Fitting a helical minibinder to the aromatic face of CspE

The surface covered by this binder was a patch of exposed aromatic side chains on the strands of the cold shock-like protein CspE, bordered by loops bearing charged residues. The binder, 92 residues long, lay across it with its second and third helices. Every structure and every effect described here came from computer prediction, with nothing measured.

Target sequence: MSKIKGNVKWFNESKGFGFITPEDGSKDVFVHFSAIQSNGFKTLAEGQSVEFEITEGAKGPSAANVISL

Starting binder, the first lead: SIKGIYSEREIRREVRILRRQVRRIRRRVRREGRFSRRELRAILDELYEIENDLVSLLKQIPDRKLPKPLQDATADVLDAALKLIGRLERMQ

The two are predicted to dock like this:
Amino acid sequence: MSKIKGNVKWFNESKGFGFITPEDGSKDVFVHFSAIQSNGFKTLAEGQSVEFEITEGAKGPSAANVISL
Amino acid sequence: SIKGIYSEREIRREVRILRRQVRRIRRRVRREGRFSRRELRAILDELYEIENDLVSLLKQIPDRKLPKPLQDATADVLDAALKLIGRLERMQ
């Protein structure tokens, strides 16, 4: 399970989803607030540095285990 | 399912179709309230496909500089679908 770094492209706080741009130049990855590892509010800010994993499911690739850096 | 690059008109059409599907499911959930395990799985599988399609469309819109209102409309439908998914998953 590979950990990937990237920056939040945008995140809609009221809807709880957005996209992360991986630092290696690969395609933007969908992130839902439920994937955020936080003891507090599960939100992200535009431009924020994150570490995450990519999972494949019925709905395509998405971010998992998203950690603020 | 959304498998390619769509024109703006095609995206608008798909968003309208997906919005109608989400609204139909929402009305069914409100009306019936309870489902068998098999029914619940079928509804969730349909919603997961709708979610995948909306994510694919939403990814294309900013990269292709398509209108902001189209992005907002697509995000609104995705928001509604995700809320239904959450509600139905809690019924399991």

Variant 1. We began with L40I + D72R. Neither Leu40, on the binder's helix 2, nor Asp72, on helix 3, kept steady contact with the target. The model suggested that the pair left affinity far lower than before. The complex could no longer be placed reliably, a result that the contacts did not explain.

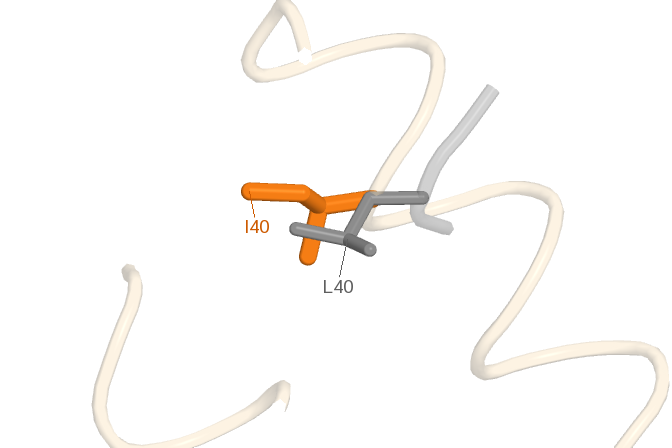
The L40I site, with no target residue near enough to draw; in close-ups the old side chain is gray, the new one orange and target residues blue. These views use one predicted model apiece and draw its polar contacts as dashes; the text follows the consensus of the predictions, so the two can differ.

Variant 2. L58N + L78F changed two binder leucines: Leu58 rested on the target's Trp10, Phe17 and Phe19, and Leu78 on its Phe17 and Phe30. Of the current lead and this variant, the better predicted binder was the lead, by far. No dependable pose emerged. A polar asparagine may have suited the rings poorly, or the larger phenylalanine may have crowded them.

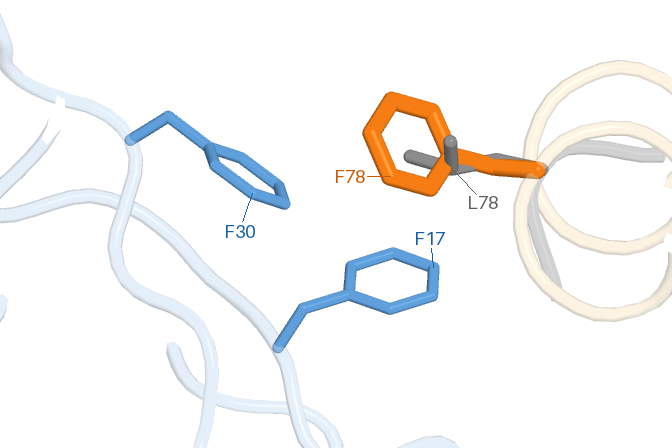
L78F beside the target's Phe17 and Phe30, with the variant laid onto the earlier design's pose.

Variant 3. Next came V55R + D79Q. The binder's Val55 lay against the target's Phe19 and Phe30, and its Asp79 against the target's Lys15. The prediction flagged a possible large loss of affinity, and the binding mode became uncertain. Plausibly, a long, charged arginine fitted badly where a compact valine had covered two rings, though Gln79 also removed a charge near the target's lysine.

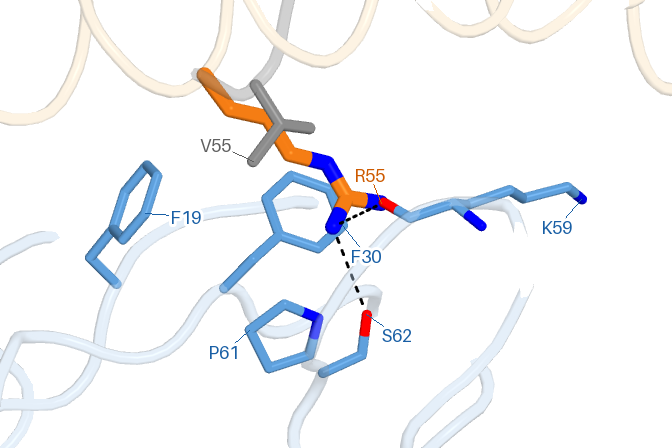
V55R with the target's Phe19, Phe30, Lys59, Pro61 and Ser62.

Variant 4. N52Y + A75Y put tyrosines in place of the binder's Asn52, which touched the target's Lys59, and Ala75, which touched the target's Lys15 and Phe17. The modelled interface was likely much poorer than the current lead's. With no trustworthy pose to inspect, we could only suspect that one or both rings were too bulky.

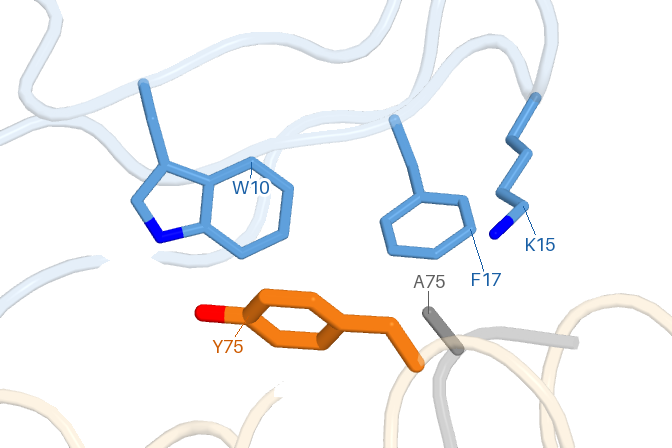
A75Y with the target's Trp10, Lys15 and Phe17.

Variant 5. L58R + K59R replaced the binder's Leu58, on the aromatic patch, and its own Lys59, which leaned on the target's Phe19 and Asp28 and hydrogen-bonded to the latter's backbone. With these edits, binding was expected to weaken sharply. The model found no convincing arrangement. Since K59R preserved its charge, the new charge at 58 seemed the likelier cause.

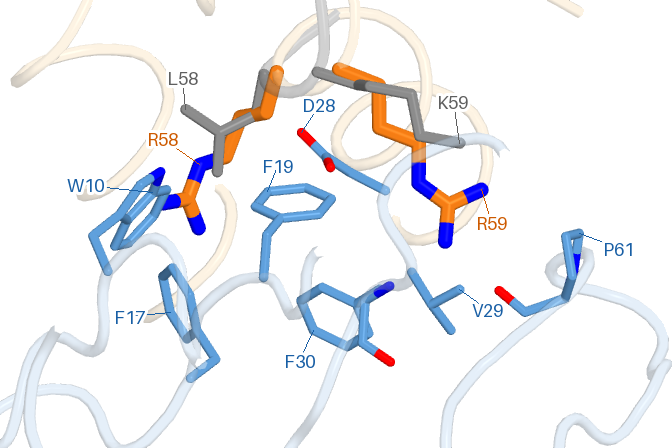
L58R + K59R laid onto the earlier design's pose, near target residues including Trp10, Phe17, Phe19 and Asp28.

Variant 6. E51K + A75E altered the binder's Glu51, which lay against the target's Lys59, and Ala75, beside the target's Lys15 and Phe17. The model suggested higher affinity than before, and this became the current lead. Lys51 hydrogen-bonded to the backbone of the target's Lys59, although the binder's Asn52 lost touch with that residue. Glu75 kept the alanine's contacts, reached the target's Trp10 and hydrogen-bonded to its Asn12. Longer reach and new hydrogen bonds probably helped, but the credit could not be divided.

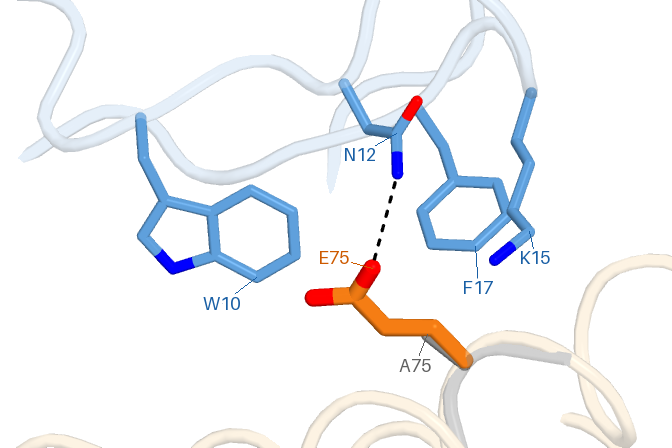
A75E with the target's Trp10, Asn12, Lys15 and Phe17.

Variant 7. In D63N + L78V, the binder's Asp63 had formed a salt bridge with the target's Lys9, close to the like-charged Asp28, while Leu78 had covered the target's Phe17 and Phe30. Of the two designs, the current lead was predicted to bind far better. The variant had no reliable pose. Asparagine could not supply the ion pair, and valine may have fallen short of the rings.

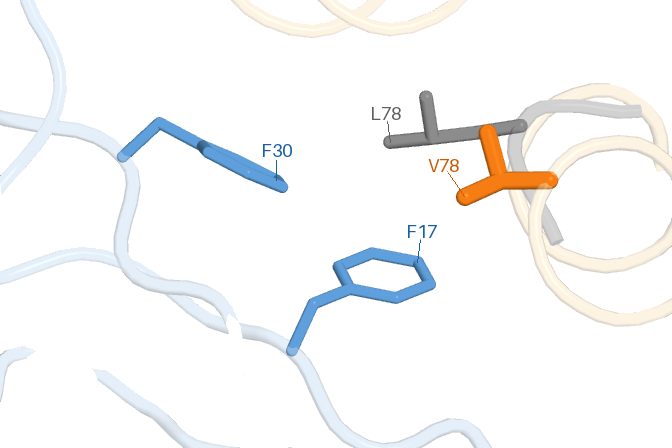
L78V with the target's Phe17 and Phe30.

Variant 8. D63E + E89R involved two binder salt bridges, from Asp63 to the target's Lys9 and from Glu89, on helix 3, to the target's Lys59. The flag here was a possible large drop in affinity. Both bridges disappeared: Glu63 remained near the target's negative Asp28, and Arg89 faced its positive Lys59. A new bridge from the binder's Glu75 to the target's Lys15 apparently could not offset this.

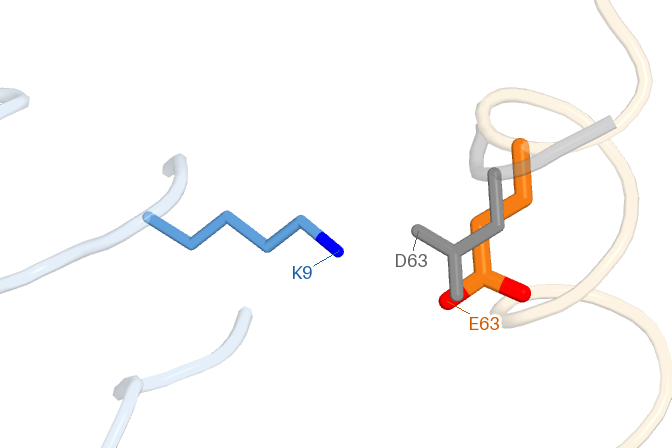
D63E with the target's Lys9.

Variant 9. D79E + E89D lengthened the binder's Asp79, which touched the target's Lys15, and shortened Glu89, the partner of the target's Lys59. The computed interface was likely worse than the current lead's. Glu79 kept its contact, but Asp89 made no lasting one. Although the binder's Lys51 gained a hydrogen bond to the target's Ser62, and Glu75 a salt bridge to its Lys15, the result hinted that position 89 needed reach as well as charge.

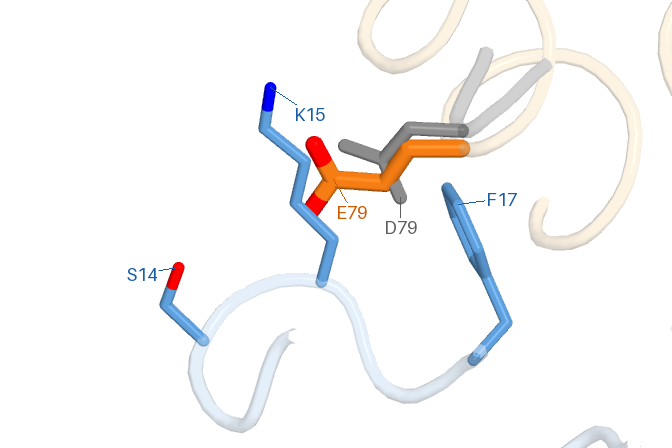
D79E with the target's Ser14, Lys15 and Phe17.

Variant 10. Y48W + V55Y enlarged two helix 2 residues: Tyr48, against the target's loop residues Ala58 and Lys59, and Val55, against its Phe19 and Phe30. With both introduced, binding was predicted to weaken greatly, and the binder's position was left in doubt. As with arginine earlier, position 55 may have lacked room, though the tryptophan could have contributed.

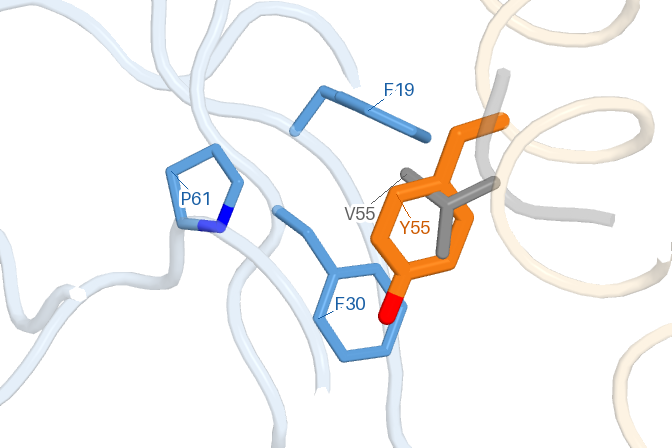
V55Y with the target's Phe19, Phe30 and Pro61.

Variant 11. P62L + K65R changed the binder's Pro62, which only grazed the target's Trp10, and Lys65, a loop residue with no stable target contact. The model suggested that affinity rose, and the variant became the current lead. Leu62 settled on the target's Trp10 and Phe19, while Arg65 stayed out of contact. The binder's Asn52 gained a hydrogen bond to the backbone of the target's Lys59; the binder's Lys59 lost its backbone hydrogen bond to Asp28 but packed against that target residue. Fuller coverage of the rings by leucine was the likeliest explanation, though neither edit was tested alone.

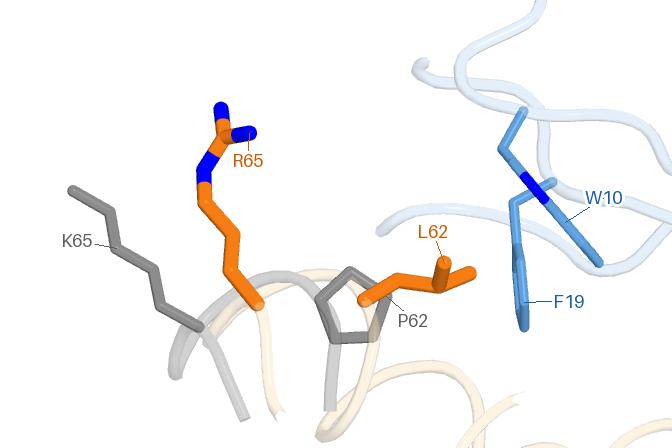
P62L + K65R, shown with the target's Trp10 and Phe19.

Variant 12. N52Q + E75I replaced two hydrogen-bonding binder residues: Asn52, linked to the backbone of the target's Lys59, and Glu75, linked to the target's Asn12 while lying on Trp10, Lys15 and Phe17. Neither design was predicted to bind clearly better, so the lead stayed. Gln52 bonded instead to the backbone of the target's Ala58 and touched its Lys59 and Gly60. Ile75 kept the packing without the hydrogen bond. Contacts elsewhere came and went, perhaps balancing out, and the bond to Asn12 looked dispensable in this pairing.

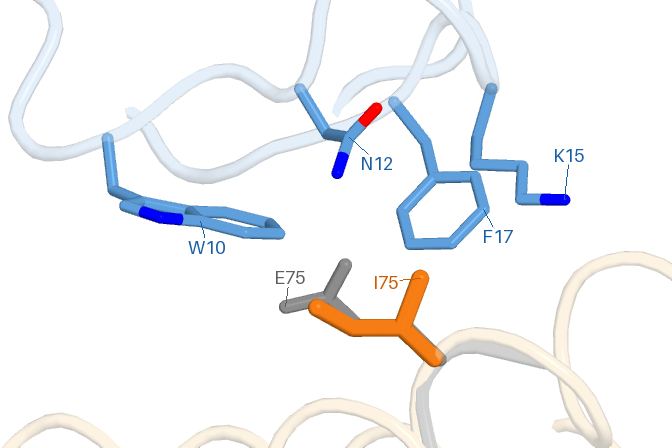
E75I with the target's Trp10, Asn12, Lys15 and Phe17.

Variant 13. Y48T + L82V shrank the binder's Tyr48, on the target's Ala58 and Lys59, and Leu82, on its Phe17, Phe30 and His32. The prediction flagged a possible steep fall in affinity. Thr48 retained only Lys59, and Val82 merely brushed His32. The binder's Asn52, Leu58 and Lys59 each lost an interaction too, suggesting that the shorter side chains loosened the wider interface.

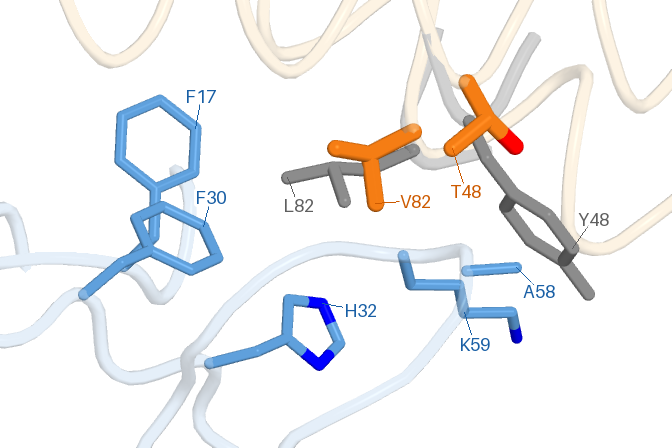
Y48T + L82V with the target's Phe17, Phe30, His32, Ala58 and Lys59.

Variant 14. L58R + K59R returned, now on the current lead, where the binder's Leu58 lay on the target's Trp10, Phe17 and Phe19, and its Lys59 formed a salt bridge with the target's Asp28. The modelled interface was likely far worse than the lead's. Again no credible pose appeared, so the intervening edits had seemingly made no room for these arginines.

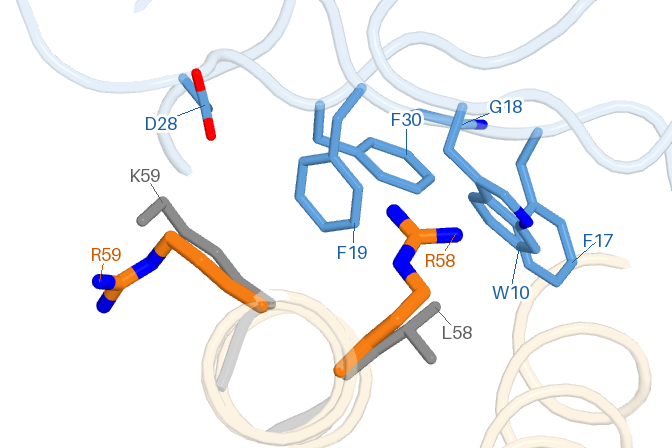
L58R + K59R laid onto the earlier design's pose, near target residues including Trp10, Phe17, Phe19, Asp28 and Phe30.

Variant 15. Y48T + E75Q changed the binder's Tyr48, against the target's Ala58 and Lys59, and Glu75, among its Trp10, Asn12, Lys15 and Phe17. With these edits, binding was expected to weaken severely, and the complex lost any well-defined pose. Because uncharged isoleucine had been tolerated at 75, and Y48T had featured in another large loss, suspicion fell mainly on the missing tyrosine.

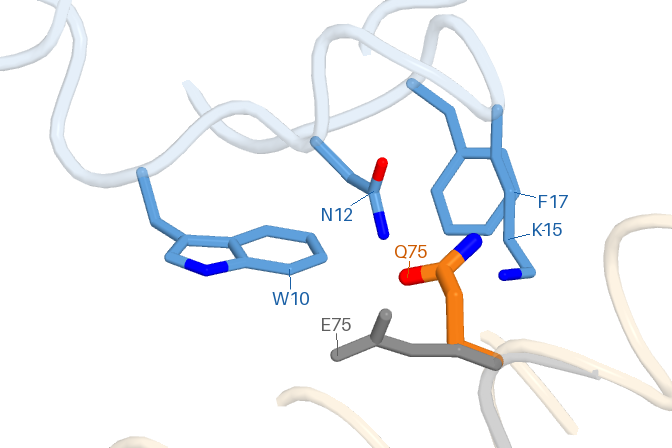
E75Q laid onto the earlier design's pose, with the target's Trp10, Asn12, Lys15 and Phe17.

Variant 16. L58G + K59I replaced the binder's Leu58, spanning three target rings, and Lys59, which touched the target's Phe19 and paired with its Asp28. The model suggested lower affinity than before. Gly58 scarcely met Phe19, while Ile59 lay on Phe19 and Asp28 without a salt bridge. The binder's Glu75 and Leu82 also lost contacts. The decline was milder than with asparagine or arginine at 58, perhaps because a gap cost less than a polar group there, though the accompanying edits differed.

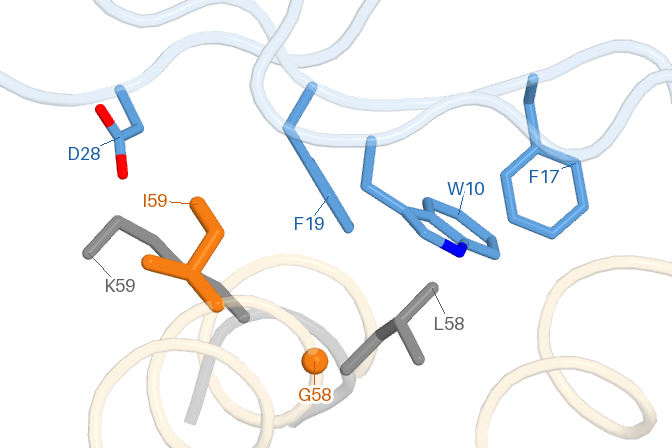
L58G + K59I with the target's Trp10, Phe17, Phe19 and Asp28.

Variant 17. L62F + L82T altered the binder's Leu62, on the target's Trp10 and Phe19, and Leu82, on its Phe17, Phe30 and His32. Between this variant and the current lead, the predicted advantage went heavily to the lead. Phe62 touched Lys9 and Trp10 but left Phe19, and Thr82 made only glancing contact with His32. As with valine, a short side chain at 82 probably left the rings uncovered, although the phenylalanine may have shared the blame.

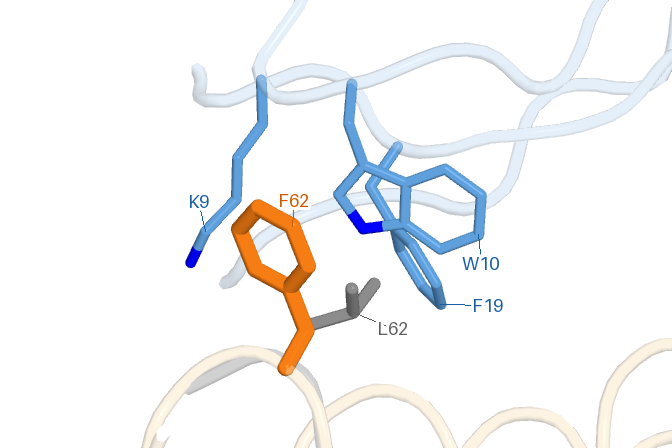
L62F with the target's Lys9, Trp10 and Phe19.

Variant 18. K51W + V55S replaced the binder's Lys51, hydrogen-bonded to the backbone of the target's Lys59, and Val55, on the target's Phe19 and Phe30. The flag was a possible major loss of affinity. Trp51 lay against the target's Phe30, Lys59 and Gly60 without that bond, and Ser55 touched only Phe19. The binder's Lys59 traded its salt bridge with Asp28 for a backbone hydrogen bond. The new ring apparently could not make up for the lost valine packing and polar links.

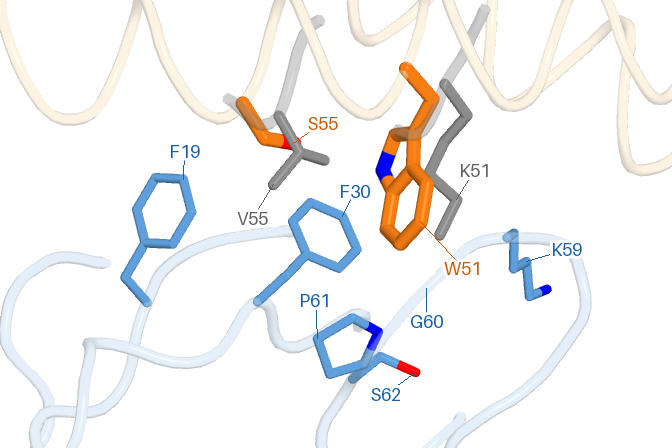
K51W + V55S with target residues including Phe19, Phe30, Lys59 and Gly60.

The best design overall was variant 11, carrying E51K + P62L + K65R + A75E. It was predicted to bind far better than the start, with a confidently modelled interface.

Final binder: SIKGIYSEREIRREVRILRRQVRRIRRRVRREGRFSRRELRAILDELYEIKNDLVSLLKQILDRRLPKPLQDATEDVLDAALKLIGRLERMQ

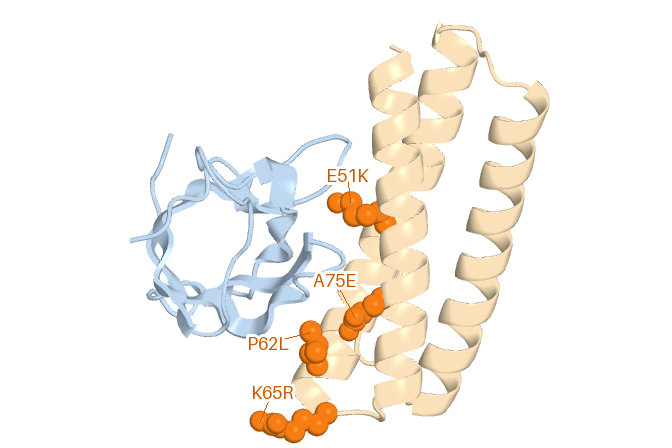
The whole final complex, with the target in pale blue, the binder in pale orange and side chains that differ from the start as orange spheres.

What did this target want? With the caution that edits always came in pairs, the predictions favored medium-sized aliphatic side chains over its Trp10, Phe17, Phe19, Phe30 and His32: valine at binder position 55 and leucine at 58, 62, 78 and 82. Position 75 accommodated glutamate or isoleucine, both able to reach Trp10.

Around that core, they favored matched charges, with the binder's Asp63, Asp76 and Glu89 facing the target's Lys9, Lys15 and Lys59, and the binder's Lys59 facing the target's Asp28. The target's loop at Ala58 and Lys59 was best served by the binder's Tyr48, with backbone hydrogen bonds from Lys51 and from asparagine or glutamine at 52. The predictions argued against polar, shortened or much bulkier side chains in the aliphatic core, against trimming Tyr48, and against shortening Glu89 or reversing its charge.